Side-chain variants of a minibinder against phosphoheptose isomerase

Target sequence, phosphoheptose isomerase: MVDAHIEAVNGFFMQNATQLEALALTVSKAINNGNKVLLCGNGGSASDAQHIAAEFVGRFVNNRRALASIALTTDTSILTAVGNDYGYDEVFSRQVEGLGKTGDVLIAISTSGNSANIIKAVASAKQLGIQTVSLTGKKGGTLHGLCDYNFCVEYPTTAHIQECHITFLHMLCALVEENLGF

Starting minibinder, 91 residues: GIEELIEEVARGIPDRKARSAFRSYATFFVALHEDVARGRATPSSLRIYEVLGRKLFSTPPLRAGAERFIALLRENGEPDMAASLLSYENQ

Backbone model:
């Protein structure tokens, strides 16, 4: 089990270190400009989204000021109302429209790359001038290549893809902290 | 492998956030080490490696884990990686 995780991380990282550093700079600048990080994902990736939002707003392991972030996966009133009234494909895009603003960053997590609600959130973000990030797996699906930053864990197993995603997001947090002087 | 050493150290870290951070930082540090050691790292890879080395020591809940990881690396035939990580102790 451990060998598969390290193998996936090694391949993913070898291909993406420069882009990760560039994303960290973009996120750091967005936060300093009064913008925020929005995150969305389904299932285990919804849990990852709120975990990382808490790392920004609270703290990871180092004490420092709050960094602006919102997971779009946590408000059950919004999710059920939008889901009931507009369909579950709209539950993240509707929140992007209501809460997002130009210069924000959306991190869109879809292990298959084909989750309709994730793709629609990205489409809404692009129309609002929000910088977009895809975190995908397998072969990246429809989503890979549609965002300003695109990261695909080229591995078939969802559990290992999600492990790579959370490891990547921890590195993003660490680099953003470093860029901001923490 | 080194992956098992990472897990052995991580299981000994009681705080859930610190344990998760240790896994992530150590995994990436190990993944980058060979290219850094051989002078083949891109500037971004080198910067990330240096950040991870510093974070492992400068993050108080992780420091004891970093020290234990160094000991395990030495015991398991990885003295060069252990020395590289140790070089970040006071940075």
């Amino acid at each position: 089990m451990v060998d598969a995780h390290i193998e996936a991380v090694n391949g993913f990282f070898m291909q993406n270190a420069t882009q990760l550093e560039a994303l960290a700079l973009t996120v750091s600048k967005a936060i300093n400009n009064g913008n925020k990080v929005l995150l969305c994902g389904n299932g285990g990736s919804a849990s990852d989204a709120q975990h990382i939002a808490a790392e920004f707003v609270g703290r990871f392991v180092n004490n420092r000021r709050a960094l602006a972030s919102i997971a779009l996966t946590t408000d059950t009133s919004i999710l059920t109302a939008v889901g009931n009234d507009y369909g579950y494909d709209e539950v993240f895009s509707r929140q992007v429209e209501g809460l997002g603003k130009t210069g924000d960053v959306l991190i869109a997590i879809s292990t298959s790359g084909n989750s309709a609600n994730i793709i629609k959130a990205v489409a809404s973000a692009k129309q609002l001038g929000i910088q977009t990030v895809s975190l995908t797996g397998k072969k990246g699906g429809t989503l890979h290549g549609l965002c300003d930053y695109n990261f695909c864990v080229e591995y078939p197993t969802t559990a290992h893809i999600q492990e790579c995603h959370i490891t990547f997001l921890h590195m993003l947090c660490a680099l953003v902290e470093e860029n901001l002087g923490f | 492998g080194i992956e098992e050493l990472i897990e052995e150290v991580a299981r000994g870290i009681p705080d859930r956030k610190a344990r998760s951070a240790f896994r992530s930082y150590a995994t990436f540090f190990v993944a980058l080490h060979e290219d850094v050691a051989r002078g083949r790292a891109t500037p971004s890879s080198l910067r990330i490696y240096e950040v991870l080395g510093r974070k492992l020591f400068s993050t108080p809940p992780l420091r004891a884990g970093a020290e234990r990881f160094i000991a395990l690396l030495r015991e398991n035939g990885e003295p060069d990686m252990a020395a590289s990580l140790l070089s970040y102790e006071n940075q």

The site on the target is mostly helical. Nonpolar residues, including Val9, Phe13, Met171 and Leu175, lie alongside Thr167, His170 and the acidic Glu21, Glu177 and Glu178, while a loop supplies Phe60 and Val61. The starting binder meets this surface mainly through its second and third helices. All structures and binding effects described here are computed, not measured. Each variant makes one edit to the incumbent, the best binder so far, and is compared with it.

For binding to the target, L52M is predicted to be neutral. Leu52, on binder helix 3, rests against target Met171, and methionine, a nonpolar residue of similar size, does the same. Helix 1 picks up contacts with target Asp3 and Ile6 without evident benefit, and the starting design remains the incumbent.

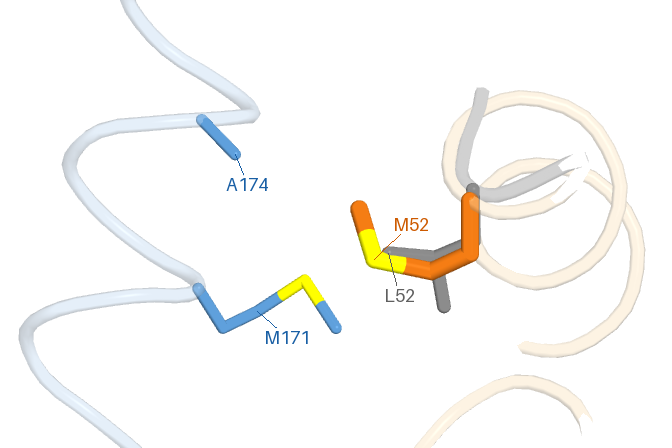
L52M beside target Met171 and Ala174, with the old side chain in gray, the new one in orange and target residues in blue. Each close-up shows one of several predicted models, with close polar atoms joined by dashes; a bond that most other predictions lack is treated as absent in the text.

Modelling F28Q suggests essentially unchanged binding. Phe28, on binder helix 2, lies against target Phe13 and Met171. Glutamine keeps both partners and adds a hydrogen bond to the backbone of target Thr167, which may offset the cost of placing an amide in nonpolar surroundings. The edit is not kept.

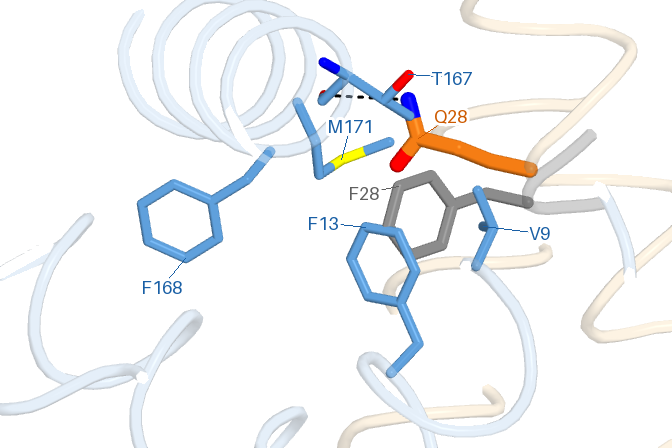
F28Q with target Phe13, Thr167 and Met171.

T27S, compared with the incumbent, is predicted to preserve affinity. Removing the threonine methyl group leaves this helix 2 position only grazing target Val9, so the original packing seems to contribute little. The binder keeps Thr27.

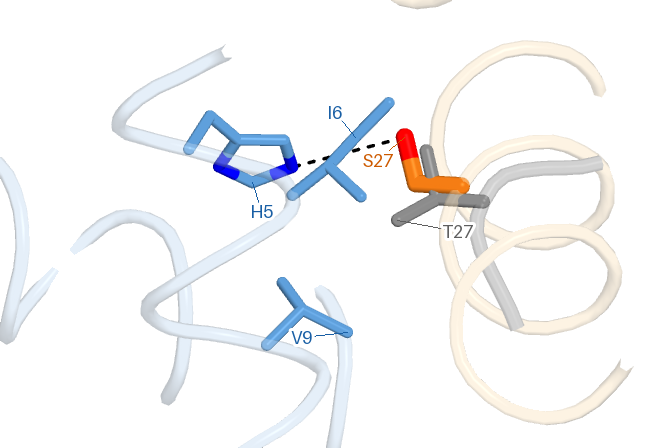
T27S with target His5, Ile6 and Val9.

In comparison to the incumbent, the binder carrying D35I shows no appreciable change in predicted affinity. Asp35, on binder helix 2, hardly reaches target Met14, whereas isoleucine settles against it. Neither this nonpolar pairing nor new contacts elsewhere with target Ile6, Asn10 and Val61 yield a net advantage, and the edit is set aside.

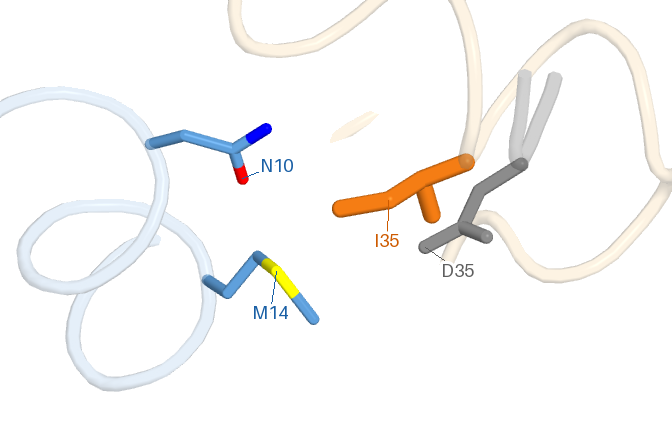
D35I with target Asn10 and Met14.

For binding, K55L is computed to be neutral. On helix 3, the lysine's salt bridge to target Glu177 gives way to leucine packing against target Phe60, while helix 2 loses contacts with target Phe60, Met171 and Ala174. The gain and losses may roughly cancel, and the incumbent stands.

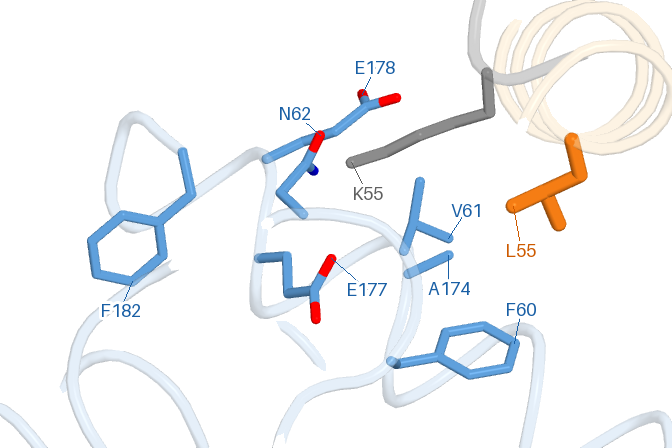
K55L with target Phe60, Ala174 and Glu177.

Modelling S24N suggests much the same binding as before. Ser24, on binder helix 2, fits against target Thr167 and hydrogen-bonds to target His170, while the longer asparagine only brushes them. New contacts elsewhere, with target Met14 and the Phe182 backbone, may compensate. Serine is retained.

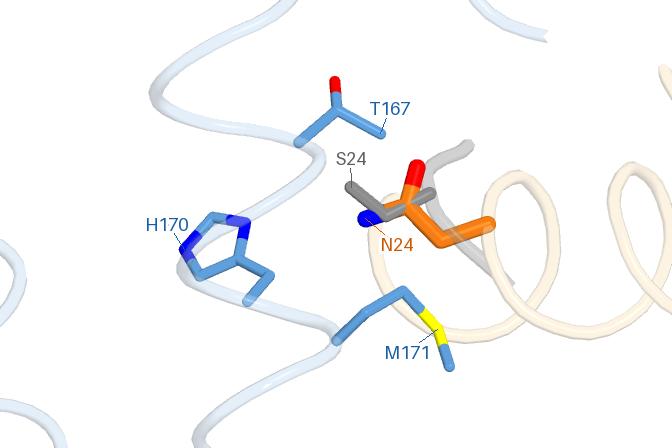
S24N with target Thr167, His170 and Met171.

A21K, compared with the incumbent, is predicted to enhance affinity greatly. Ala21, on binder helix 2, touches only target Phe60. Lysine extends along target His170 and Glu55 and forms a salt bridge with the latter, while binder Tyr25 and Val51 gain contacts with target His170 and Met171, respectively. The likely explanation is that a long, positive side chain reaches a carboxylate that alanine cannot. This variant becomes the incumbent.

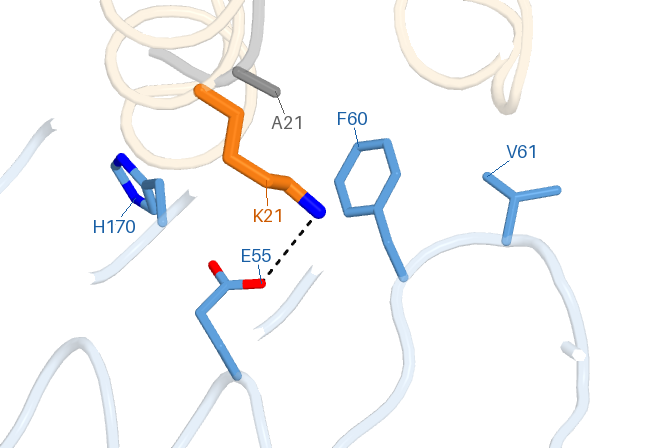
A21K with target Glu55, Phe60 and His170.

Relative to the new incumbent, the binder carrying D15I shows a large loss of predicted affinity. Asp15, in the binder loop before helix 2, only skims target Phe60, and isoleucine has no lasting target contact. The pose shifts, however, and although some contacts form, others disappear, including the packing of binder Lys21 against target Glu55. Aspartate often stabilizes turns and helix starts, so its role here may be structural. The edit is rejected.

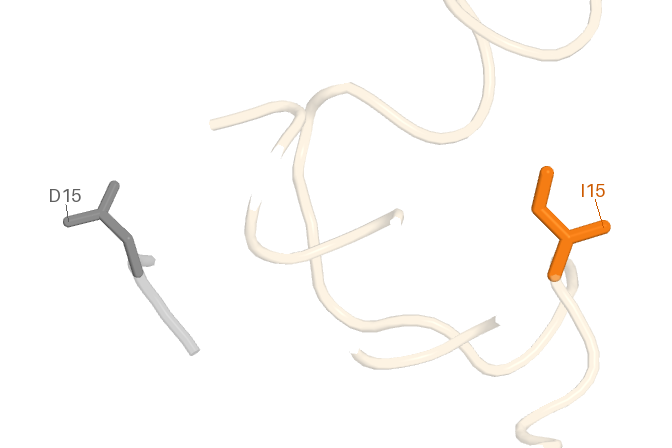
D15I, with the old binder laid onto the new pose.

For binding to the target, R47T is predicted to be detrimental. Arg47, on binder helix 3, forms a salt bridge with target Glu21 and a hydrogen bond with target Asn179. Short, uncharged threonine makes neither, which probably accounts for the decline. Arginine stays.

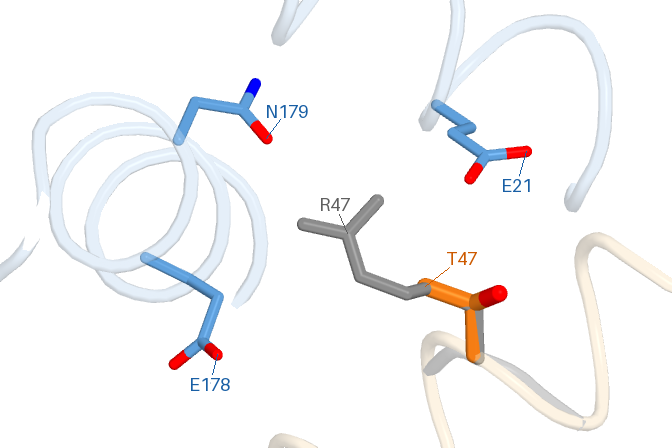
R47T with target Glu21, Glu178 and Asn179.

Modelling K17D suggests unchanged binding. Lys17, on binder helix 2, has only glancing contact with target His51, Ala54 and Glu55, and aspartate has it with His51 alone. Such loose engagement may explain why a charge reversal is tolerated. The edit is not carried forward.

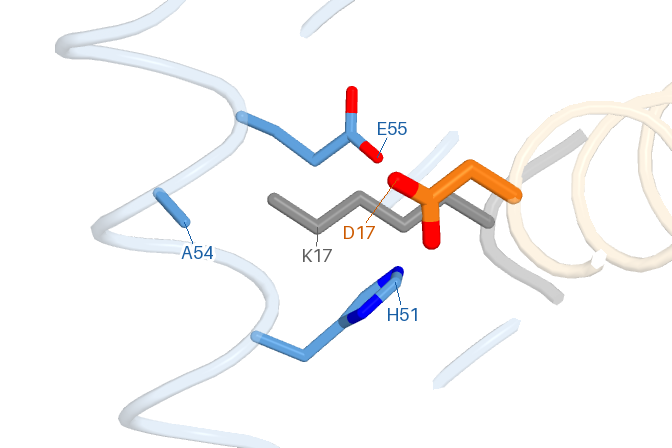
K17D with target His51, Ala54 and Glu55.

R54L, compared with the incumbent, is expected to reduce affinity. Arg54, on binder helix 3, pairs with the charge of target Glu178, whereas leucine finds no stable partner. Added helix 2 contacts with target Ile6, Val9 and Asn10 apparently cannot replace the salt bridge, and the incumbent is unchanged.

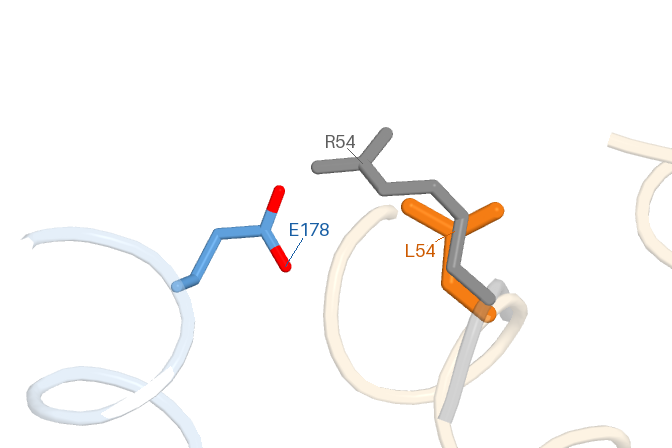
R54L with target Glu178.

The binder carrying T27I shows about the same computed affinity as the incumbent. Isoleucine turns a marginal contact with target Val9 into proper packing. Since serine was also neutral here, the predictions appear insensitive to how closely this position meets that valine. Threonine is retained.

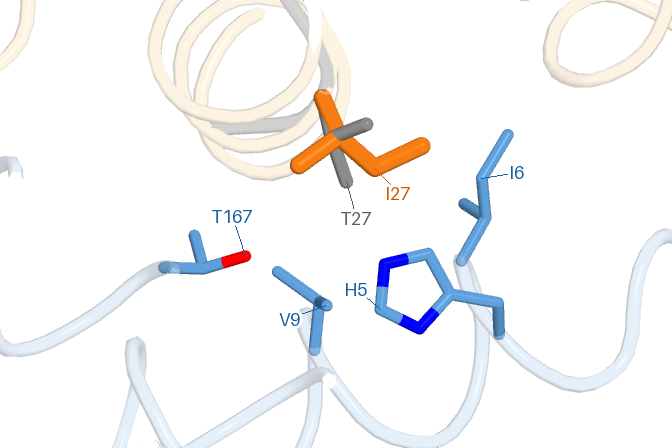
T27I with target Ile6, Val9 and Thr167.

For binding to the target, L52A is predicted to be beneficial. Alanine still touches target Met171, and on the neighbouring helix binder Thr27 gains target Phe13 and Thr167 while binder Phe28 gains target Phe168. Less bulk at position 52 may let helix 2 settle closer, which would also fit the neutral result for leucine-sized methionine. L52A joins A21K in the incumbent.

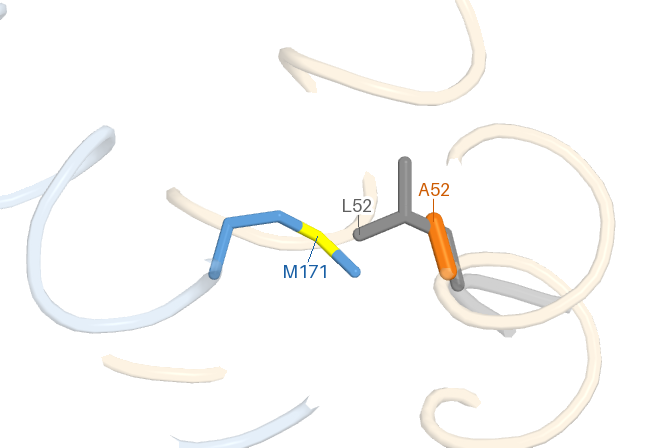
L52A with target Met171.

Modelling K21R suggests no real change in binding. Arginine keeps the salt bridge to target Glu55 but leans on target Phe60 in place of His170. The tie supports the idea that a positive charge with enough reach is what matters here. Lysine stays.

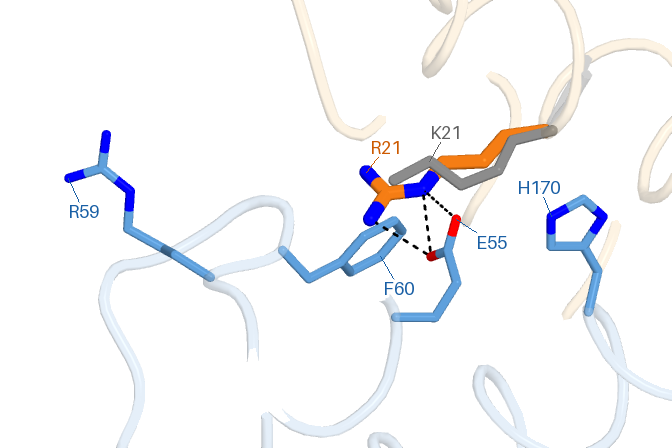
K21R with target Glu55, Phe60 and His170.

F28V, compared with the incumbent, is predicted to enhance affinity. Binder Phe28 now contacts target Phe13, Leu20, Thr167, Phe168 and Met171, of which valine keeps only Phe13 and Met171. Binder Thr27 and Ala31 also lose some packing, while binder Glu3 moves against target Asp3 and His5. These contacts do not readily explain the gain, though a compact nonpolar residue may fit with less strain. The edit is carried forward.

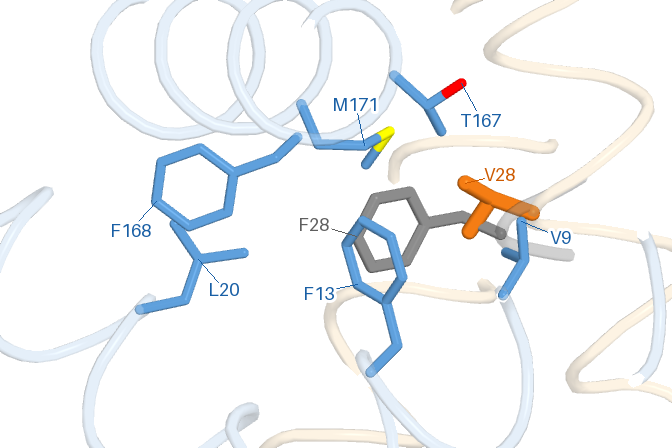
F28V with target Phe13, Leu20, Thr167, Phe168 and Met171.

In comparison to the incumbent, the binder carrying E3S shows no clear change in predicted affinity. Glu3, on binder helix 1, touches target His5 and makes a backbone hydrogen bond with target Asp3, but brings two negative charges together. Serine removes that pairing and hydrogen-bonds to the backbone of target Val2, while binder Thr27 loses target Ile6. The exchange seems even and is not adopted.

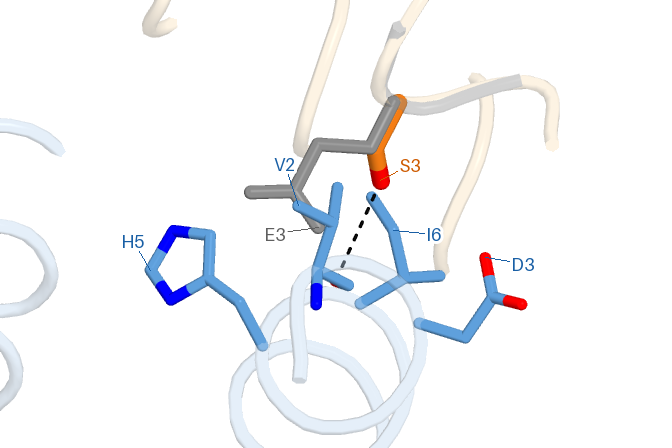
E3S with target Val2, Asp3, His5 and Ile6.

For binding, K55A is computed to be neutral. Binder Lys55 lies against target Ala174 and forms a salt bridge with target Glu177, while alanine makes no persistent contact. Together with K55L, this implies that the bridge is dispensable. The incumbent keeps lysine.

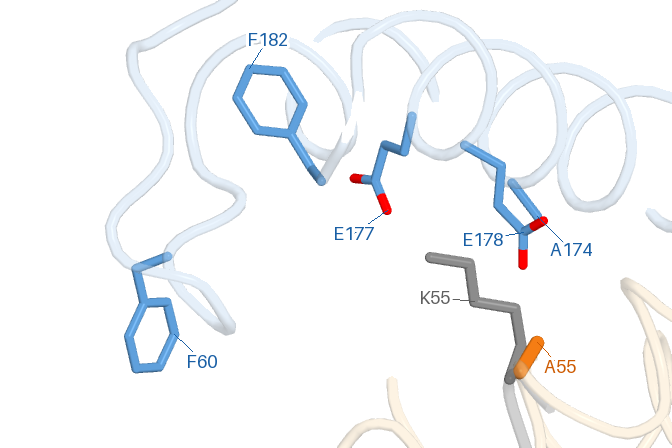
K55A with target Phe60, Ala174 and Glu177.

Modelling Y25Q suggests poorer binding. Tyr25, on binder helix 2, covers target His170 and Met171, whereas glutamine meets target Phe60 instead. Despite some new contacts elsewhere, binder Lys21 loses its packing against target Glu55 and His170, and binder Ala52 loses target Met171. The aromatic ring may both fill this patch and hold nearby contacts in place. The edit is rejected.

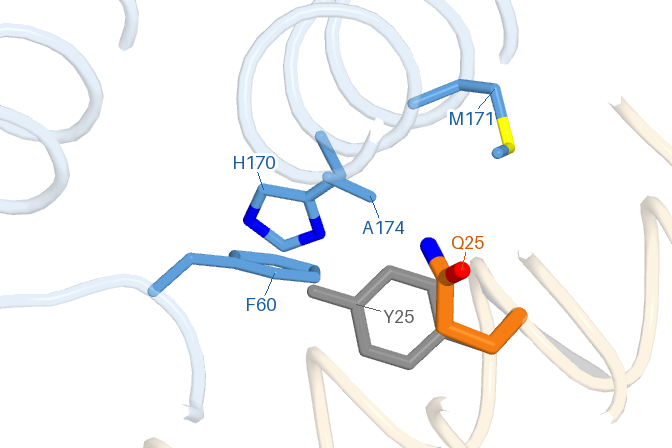
Y25Q with target Phe60, His170 and Met171.

The best design overall carries A21K, F28V and L52A. It is predicted to bind far better than the start, and its interface is modelled with confidence.

Final sequence: GIEELIEEVARGIPDRKARSKFRSYATVFVALHEDVARGRATPSSLRIYEVAGRKLFSTPPLRAGAERFIALLRENGEPDMAASLLSYENQ

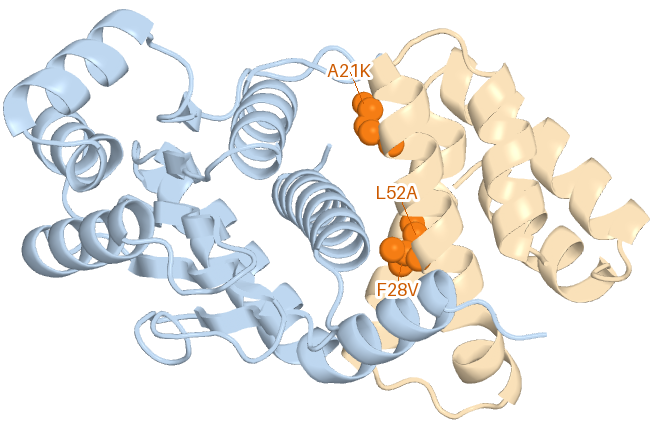
The final complex, with the target in pale blue, the binder in pale orange and side chains that differ from the start as orange spheres.

Against this target, the predictions favor two helices that cover the nonpolar surface around target Phe13 and Met171, with long, positive side chains reaching the surrounding glutamates. Binder position 21 does best with lysine or arginine facing target Glu55, and binder Arg47 and Arg54 are worth keeping opposite target Glu21 and Glu178. In the middle of the interface, the preferred binder residues are tyrosine at 25, against target His170 and Met171, and small nonpolar side chains at 52 and 28, although valine at 28 is tested only alongside alanine at 52. Binder Ser44, Ile48 and Val51 also sit in the interface but are not varied.

Binder positions 3, 17, 24, 27, 35 and 55 tolerate the substitutions tried, so an extra contact or salt bridge does not by itself mean higher predicted affinity. The predictions argue against bulk at binder positions 28 and 52, shorter uncharged residues at 47 and 54, glutamine at 25, and isoleucine in place of the loop residue Asp15, even though that aspartate scarcely meets the target.